The target was the phenazine biosynthesis-like protein of Clostridioides difficile.

Target sequence (residues named without a prefix): MKLHEMIFPEIMFIGIELSPQQTNLIGCVPIAVYSSRDLILLLNSEQEVINYKPNYTQLSKLTDWLGIIITAQGSNTDFVSRYFCPELDSGNPVTGSLHCNLIPYWSEKVEKRKMVAAQLSNRGGIIQCKLLRDNTVKISGKVVLFIQVTIKIDI

Starting antibody Fv (heavy chain H: and light chain L:, each numbered sequentially): VH: EVQLVESGGGLVQPGGSLRLSCAASGYTIDDYAMNWVRQAPGKGLEWVGRILAVLGLTQYSGKFKGRFTISADTSKNTAYLQMNSLRAEDTAVYYCARRHYIGGILSSVWGQGTLVTVSS VL: DIQMTQSPSSLSASVGDRVTITCRSSQSITEDYALHFGEWYQQKPGKAPKLLIYKASTLQSGVPSRFSGSGSGTDFTLTISSLQPEDFATYYCFQHSGFQFTFGQGTKVEIK

All structures and binding outcomes described here were predicted by computation rather than measured in an assay.

## Variant 1: H:Y32R

H:Y32R, in CDR-H1, was predicted to diminish binding greatly. H:Tyr32 had packed against the target's Lys112, and with arginine the antibody had no reliable pose. Replacing an aromatic ring with a positive charge beside a lysine probably traded packing for repulsion.

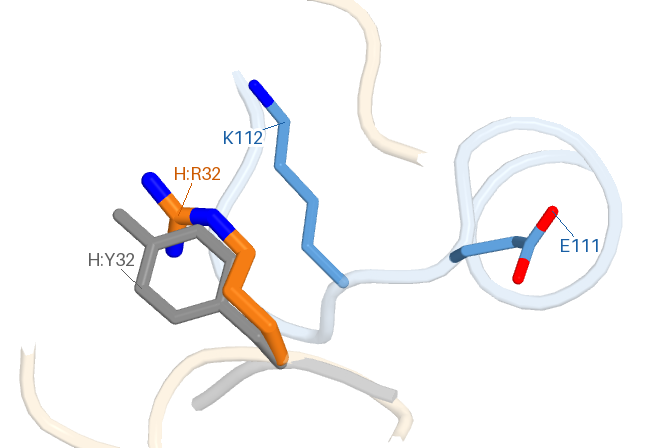
H:Y32R overlaid on the earlier pose near Glu111 and Lys112, with the old side chain gray, the new one orange and target residues blue. Each close-up shows one of several predicted models, with close polar atoms joined by dashes; the text follows the consensus of the predictions, so the two can differ.

## Variant 2: H:G104R

With H:G104R in CDR-H3, predicted binding was essentially unchanged. Glycine had only grazed Gly74, Ser75 and Thr77, and arginine similarly brushed Gln73, Gly74 and Ser75. Elsewhere, new contacts from H:Gly103 and L:Leu35 may have offset the loss of L:Asp32's bonds to Tyr34, Tyr105 and Lys109. The edit was not kept.

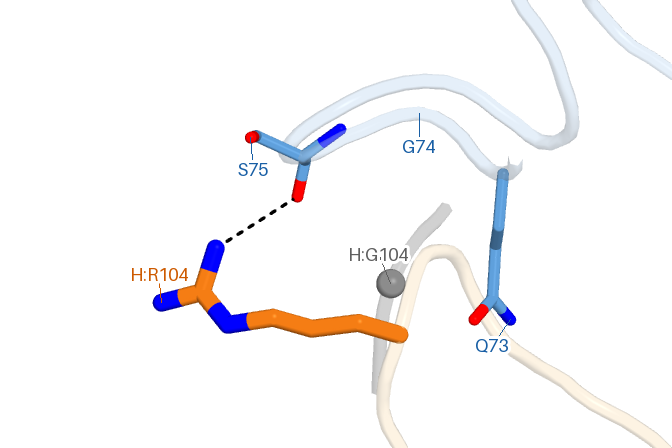
H:G104R with Gln73, Gly74 and Ser75.

## Variant 3: H:D31G

Predicted binding was far weaker after H:D31G. This CDR-H1 aspartate had packed against Arg113 and Lys114, formed salt bridges with both, and shared a backbone hydrogen bond with Arg113. Glycine offered neither charge nor side-chain packing, which likely explained why no dependable pose emerged.

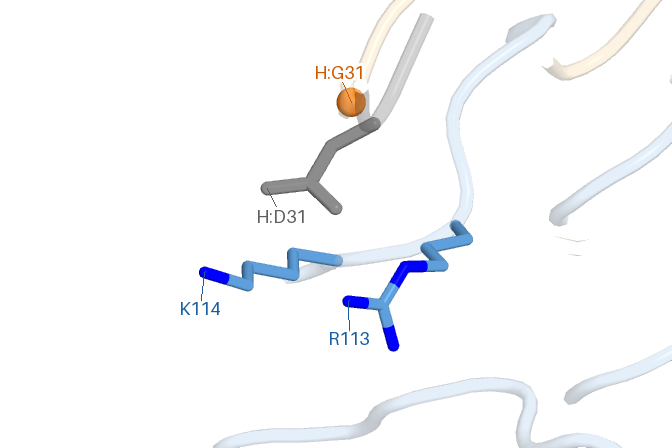
H:D31G overlaid on the earlier pose, with Arg113 and Lys114.

## Variant 4: L:Y33W

L:Y33W, in CDR-L1, made little difference to predicted binding. The tyrosine had no consistent target contact, whereas the larger tryptophan reached Ile31, and L:Lys55 gained a hydrogen bond to Gln73. These additions apparently counted for little, and the tyrosine stayed.

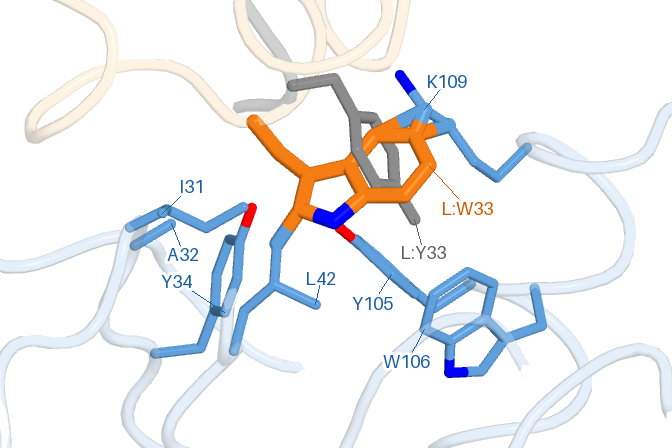
L:Y33W with Ile31, Ala32, Tyr34 and nearby target residues.

## Variant 5: H:D31P/H:Y101F

Together, H:D31P/H:Y101F were predicted to diminish binding sharply. The complex could not be modelled with confidence. Proline removed the charge that had paired with Arg113 and Lys114, and constrained the backbone. In CDR-H3, phenylalanine removed the hydroxyl of H:Tyr101, which had packed against Gln73 and Val110. Variant 3 cast suspicion on the lost aspartate, but this pair alone could not separate the effects.

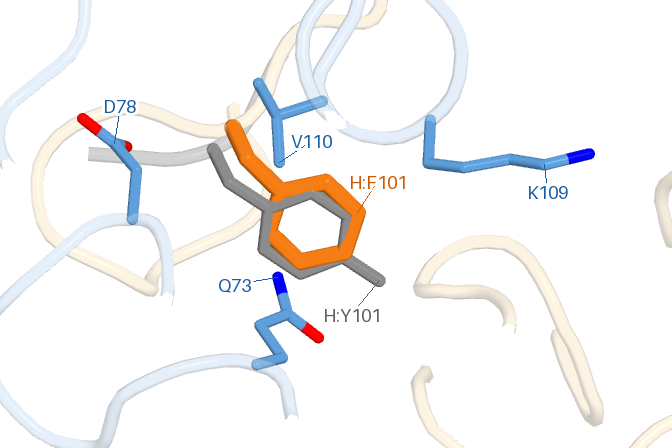
H:Y101F overlaid on the earlier pose, with Gln73, Asp78, Lys109 and Val110.

## Variant 6: H:A33I/H:G103Q

H:A33I/H:G103Q gave much weaker predicted binding. In CDR-H1, H:Ala33 had packed against Glu111 and bonded to its backbone, while the backbone of H:Gly103 in CDR-H3 had hydrogen-bonded to Asp78. No trustworthy pose remained. Isoleucine's branching or the loss of glycine's flexibility could have disturbed these close approaches.

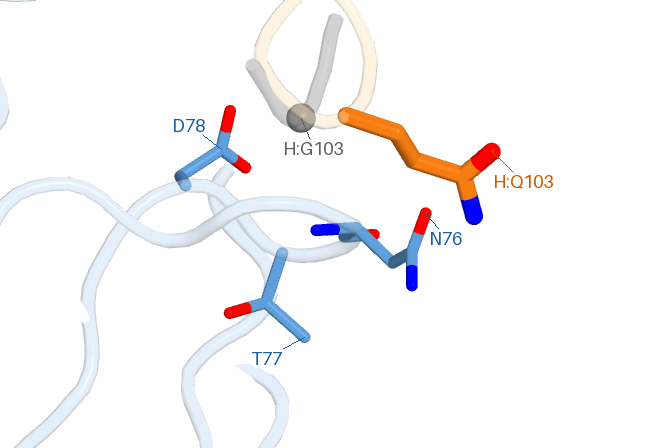
H:G103Q overlaid on the earlier pose, with Asn76, Thr77 and Asp78.

## Variant 7: H:D31N

H:D31N was predicted to diminish binding severely. Asparagine, nearly the same shape as aspartate but neutral, could not form the salt bridges to Arg113 and Lys114, and the antibody's placement became uncertain. Taken with the glycine and proline variants, this suggested that the negative charge itself mattered.

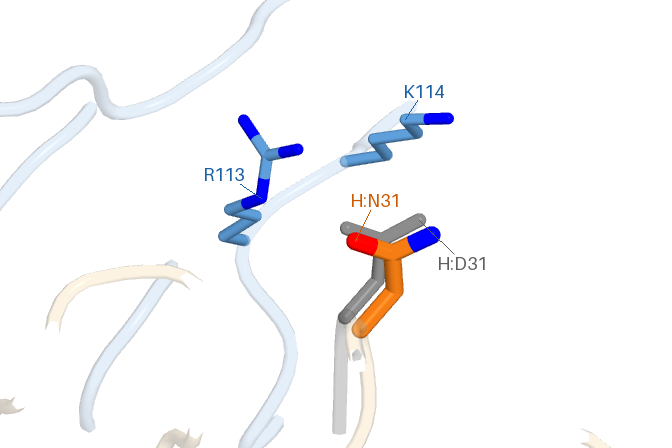
H:D31N overlaid on the earlier pose, with Arg113 and Lys114.

## Variant 8: H:L52V

Predicted binding was weaker with H:L52V in CDR-H2. Leucine had rested against Lys112 and Arg113, but valine, one carbon shorter, only skimmed Arg113. Contacts also shifted elsewhere, including loss of the hydrogen bond from H:Asn35 to Glu111. Leucine's reach seemed necessary to pack against this target loop, so it was retained.

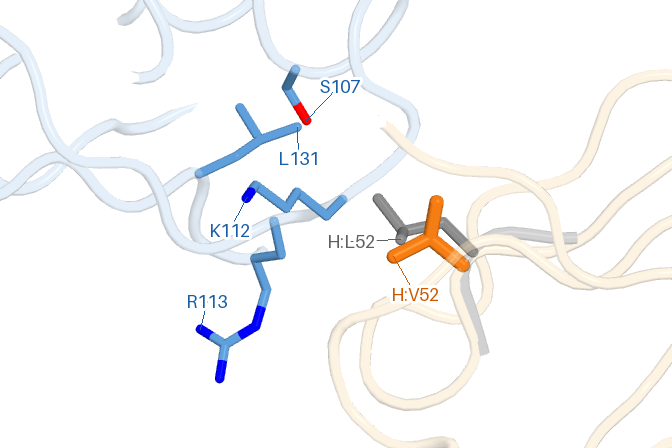
H:L52V with Ser107, Lys112, Arg113 and Leu131.

## Variant 9: H:H100D/L:F37I

For H:H100D/L:F37I, predicted binding was far weaker. H:His100 in CDR-H3 had packed against Glu111, and L:Phe37 in CDR-L1 against Lys109. With both rings gone, no convincing pose was found. Aspartate may have repelled Glu111, or isoleucine may have covered Lys109 poorly, but neither edit was tested alone.

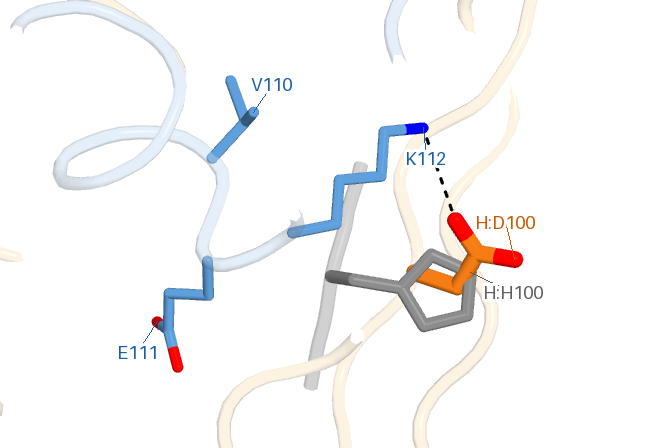
H:H100D with Val110, Glu111 and Lys112.

## Variant 10: H:Y101F

On its own, H:Y101F left predicted binding about the same. Phenylalanine preserved the packing against Gln73 and Val110 and the backbone hydrogen bonds to Val110 and Lys112. The hydroxyl thus appeared dispensable, pointing to H:D31P as the damaging edit in variant 5. The starting sequence remained the best design so far.

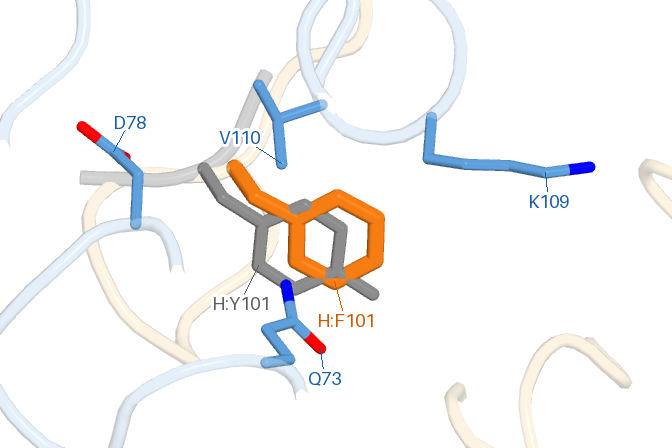
H:Y101F with Gln73, Asp78, Lys109 and Val110.

## Variant 11: H:A33Y

H:A33Y was predicted to boost binding, and this variant became the best design so far. Tyrosine still packed against Glu111, though alanine's backbone hydrogen bond was lost. CDR-H3 gained contacts: H:His100 packed against Lys112, and the backbones of H:Gly103 and H:Gly104 bonded to Gln73 and Gly74. Meanwhile, H:Asn35, H:Arg50 and H:Leu52 each lost a contact.

The broad ring and the resettled loop may have outweighed those losses. Bulk at H:33 was therefore an unlikely explanation, by itself, for variant 6.

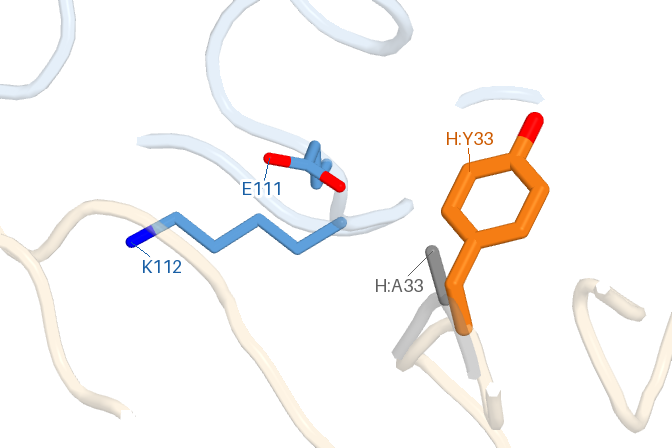
H:A33Y with Glu111 and Lys112.

## Variant 12: H:H100F

Adding H:H100F had no clear effect on predicted binding, and it was not carried forward. Phenylalanine packed against Glu111 and Lys112 as histidine had, suggesting that either ring could serve. The recently gained backbone bonds to Gln73 and Gly74 disappeared without evident cost, which weakened them as an explanation for variant 11.

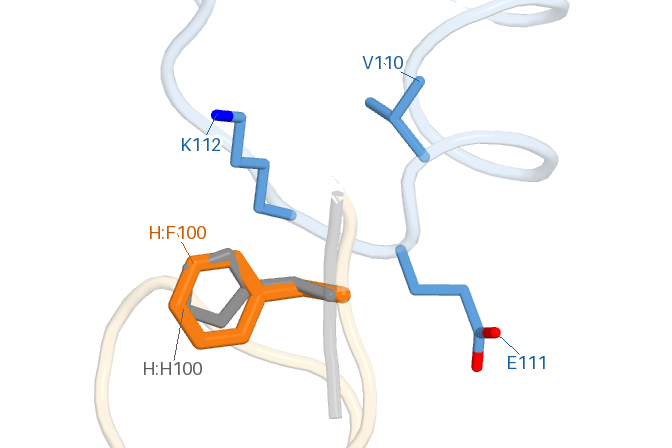
H:H100F with Val110, Glu111 and Lys112.

## Variant 13: H:R50H

Predicted binding held steady with H:R50H in CDR-H2. Arginine had formed a salt bridge with Glu111, whereas the shorter histidine made no lasting target contact. That bridge seemed expendable, perhaps because H:Arg99 could also pair with Glu111. With nothing gained, the arginine stayed.

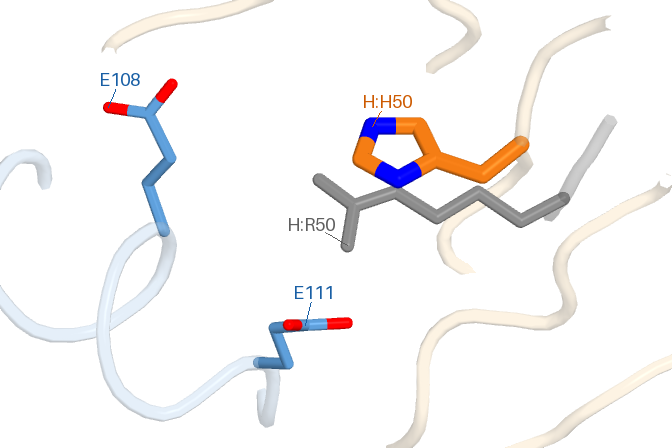
H:R50H with Glu108 and Glu111.

## Variant 14: H:I102D

H:I102D, in CDR-H3, made predicted binding stronger and joined H:A33Y in the best design so far. Isoleucine had made only glancing contact with Asp78 and Lys112. Aspartate formed a salt bridge with Lys112, which apparently outweighed both its closeness to the like-charged Asp78 and the loss of the three CDR-H3 contacts gained in variant 11.

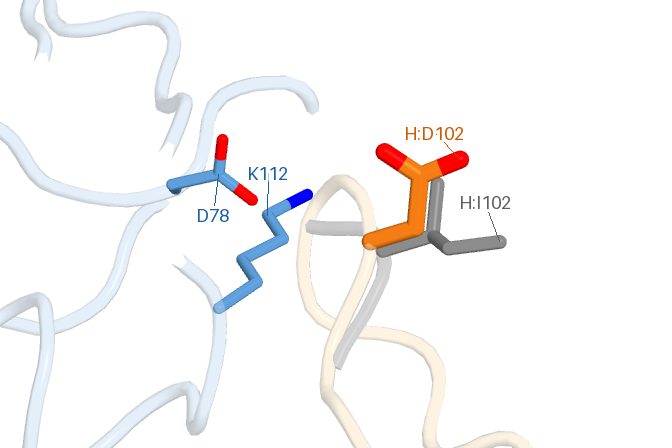
H:I102D with Asp78 and Lys112.

## Variant 15: L:I29H/L:Y33K

L:I29H/L:Y33K, both in CDR-L1, left predicted binding much as it was, and neither edit was kept. Neither isoleucine nor histidine at L:29 engaged the target consistently. L:Tyr33 had by now come to pack against Ile31, while lysine only brushed Ile31 and Ala32. As in variant 4, this patch seemed to contribute little.

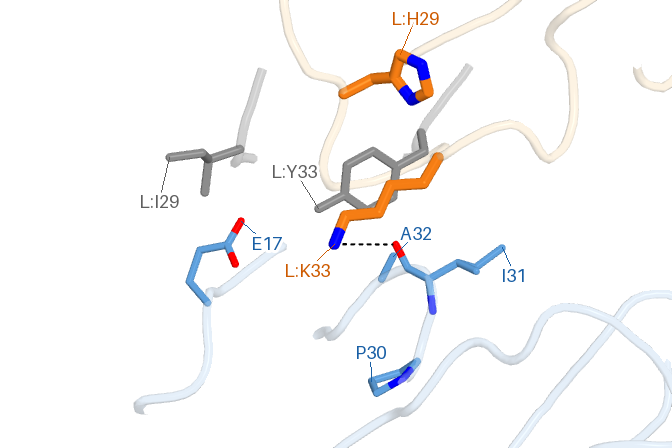
L:I29H/L:Y33K with Glu17, Pro30, Ile31 and Ala32.

## Variant 16: H:L55K/L:H96R

The pair H:L55K/L:H96R was predicted to boost binding, and both edits were kept. In CDR-H2, H:Leu55 had packed against Arg113, Leu131, Leu132 and Arg133. Lysine exchanged that packing for a salt bridge with Glu10 and a hydrogen bond to Asn135.

In CDR-L3, L:His96 had only grazed Glu108. Arginine bonded to that residue's backbone and formed salt bridges with Glu108 and Glu111, although it lay near the positive Lys109. Both long, basic side chains reached acidic partners, a plausible source of the gain, but their separate contributions were unknown.

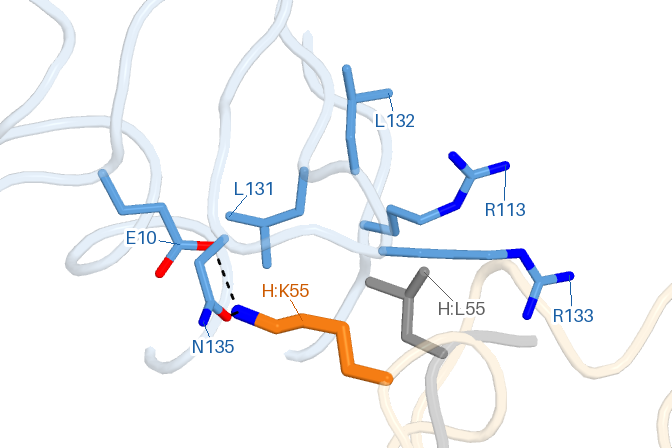
H:L55K with Glu10, Arg113, Leu131, Leu132, Arg133 and Asn135.

## The final design

The best design overall carried H:A33Y/H:L55K/H:I102D/L:H96R. Its predicted binding was far stronger than that of the starting antibody, and its interface was modelled with confidence.

Final sequence: VH: EVQLVESGGGLVQPGGSLRLSCAASGYTIDDYYMNWVRQAPGKGLEWVGRILAVKGLTQYSGKFKGRFTISADTSKNTAYLQMNSLRAEDTAVYYCARRHYDGGILSSVWGQGTLVTVSS VL: DIQMTQSPSSLSASVGDRVTITCRSSQSITEDYALHFGEWYQQKPGKAPKLLIYKASTLQSGVPSRFSGSGSGTDFTLTISSLQPEDFATYYCFQRSGFQFTFGQGTKVEIK

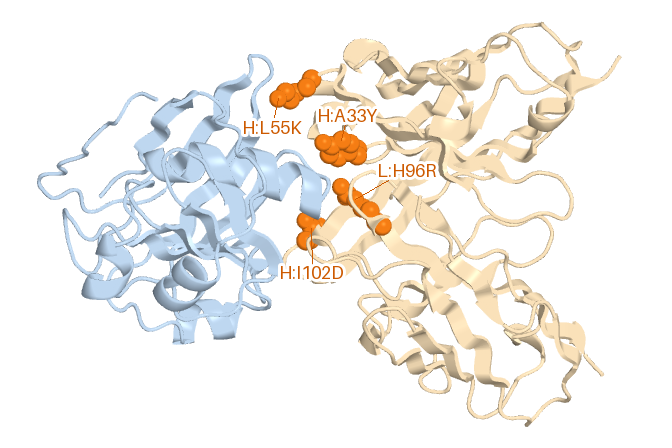
The final complex, with the target pale blue, the antibody pale orange and side chains that differ from the start shown as orange spheres.

## What the target wanted

The interface centered on Glu108 through Lys114, a highly charged stretch running from a helix through a loop into a strand. On its basic residues, the predictions favored acidic partners: aspartate at H:31 for Arg113 and Lys114, and at H:102 for Lys112. On its acidic residues, they favored long, basic side chains, with H:Arg99 at Glu111 and L:Arg96 at both Glu108 and Glu111. H:Lys55 extended this pattern to Glu10, although it and L:Arg96 were supported only as a pair.

Around these charges, the predictions favored tyrosines at H:32 and H:33 against Lys112 and Glu111, and leucine at H:52 against Arg113. Either ring tested at H:100 or H:101 served, while L:29, L:33, H:50 and H:104 tolerated the edits tried without benefit.

The predictions argued against removing the charge at H:31, placing arginine at H:32 and shortening H:52. They also disfavored H:A33I/H:G103Q and H:H100D/L:F37I as pairs. Overall, they favored keeping close packing along the Glu111 to Arg113 loop while giving the target's exposed charges opposite partners.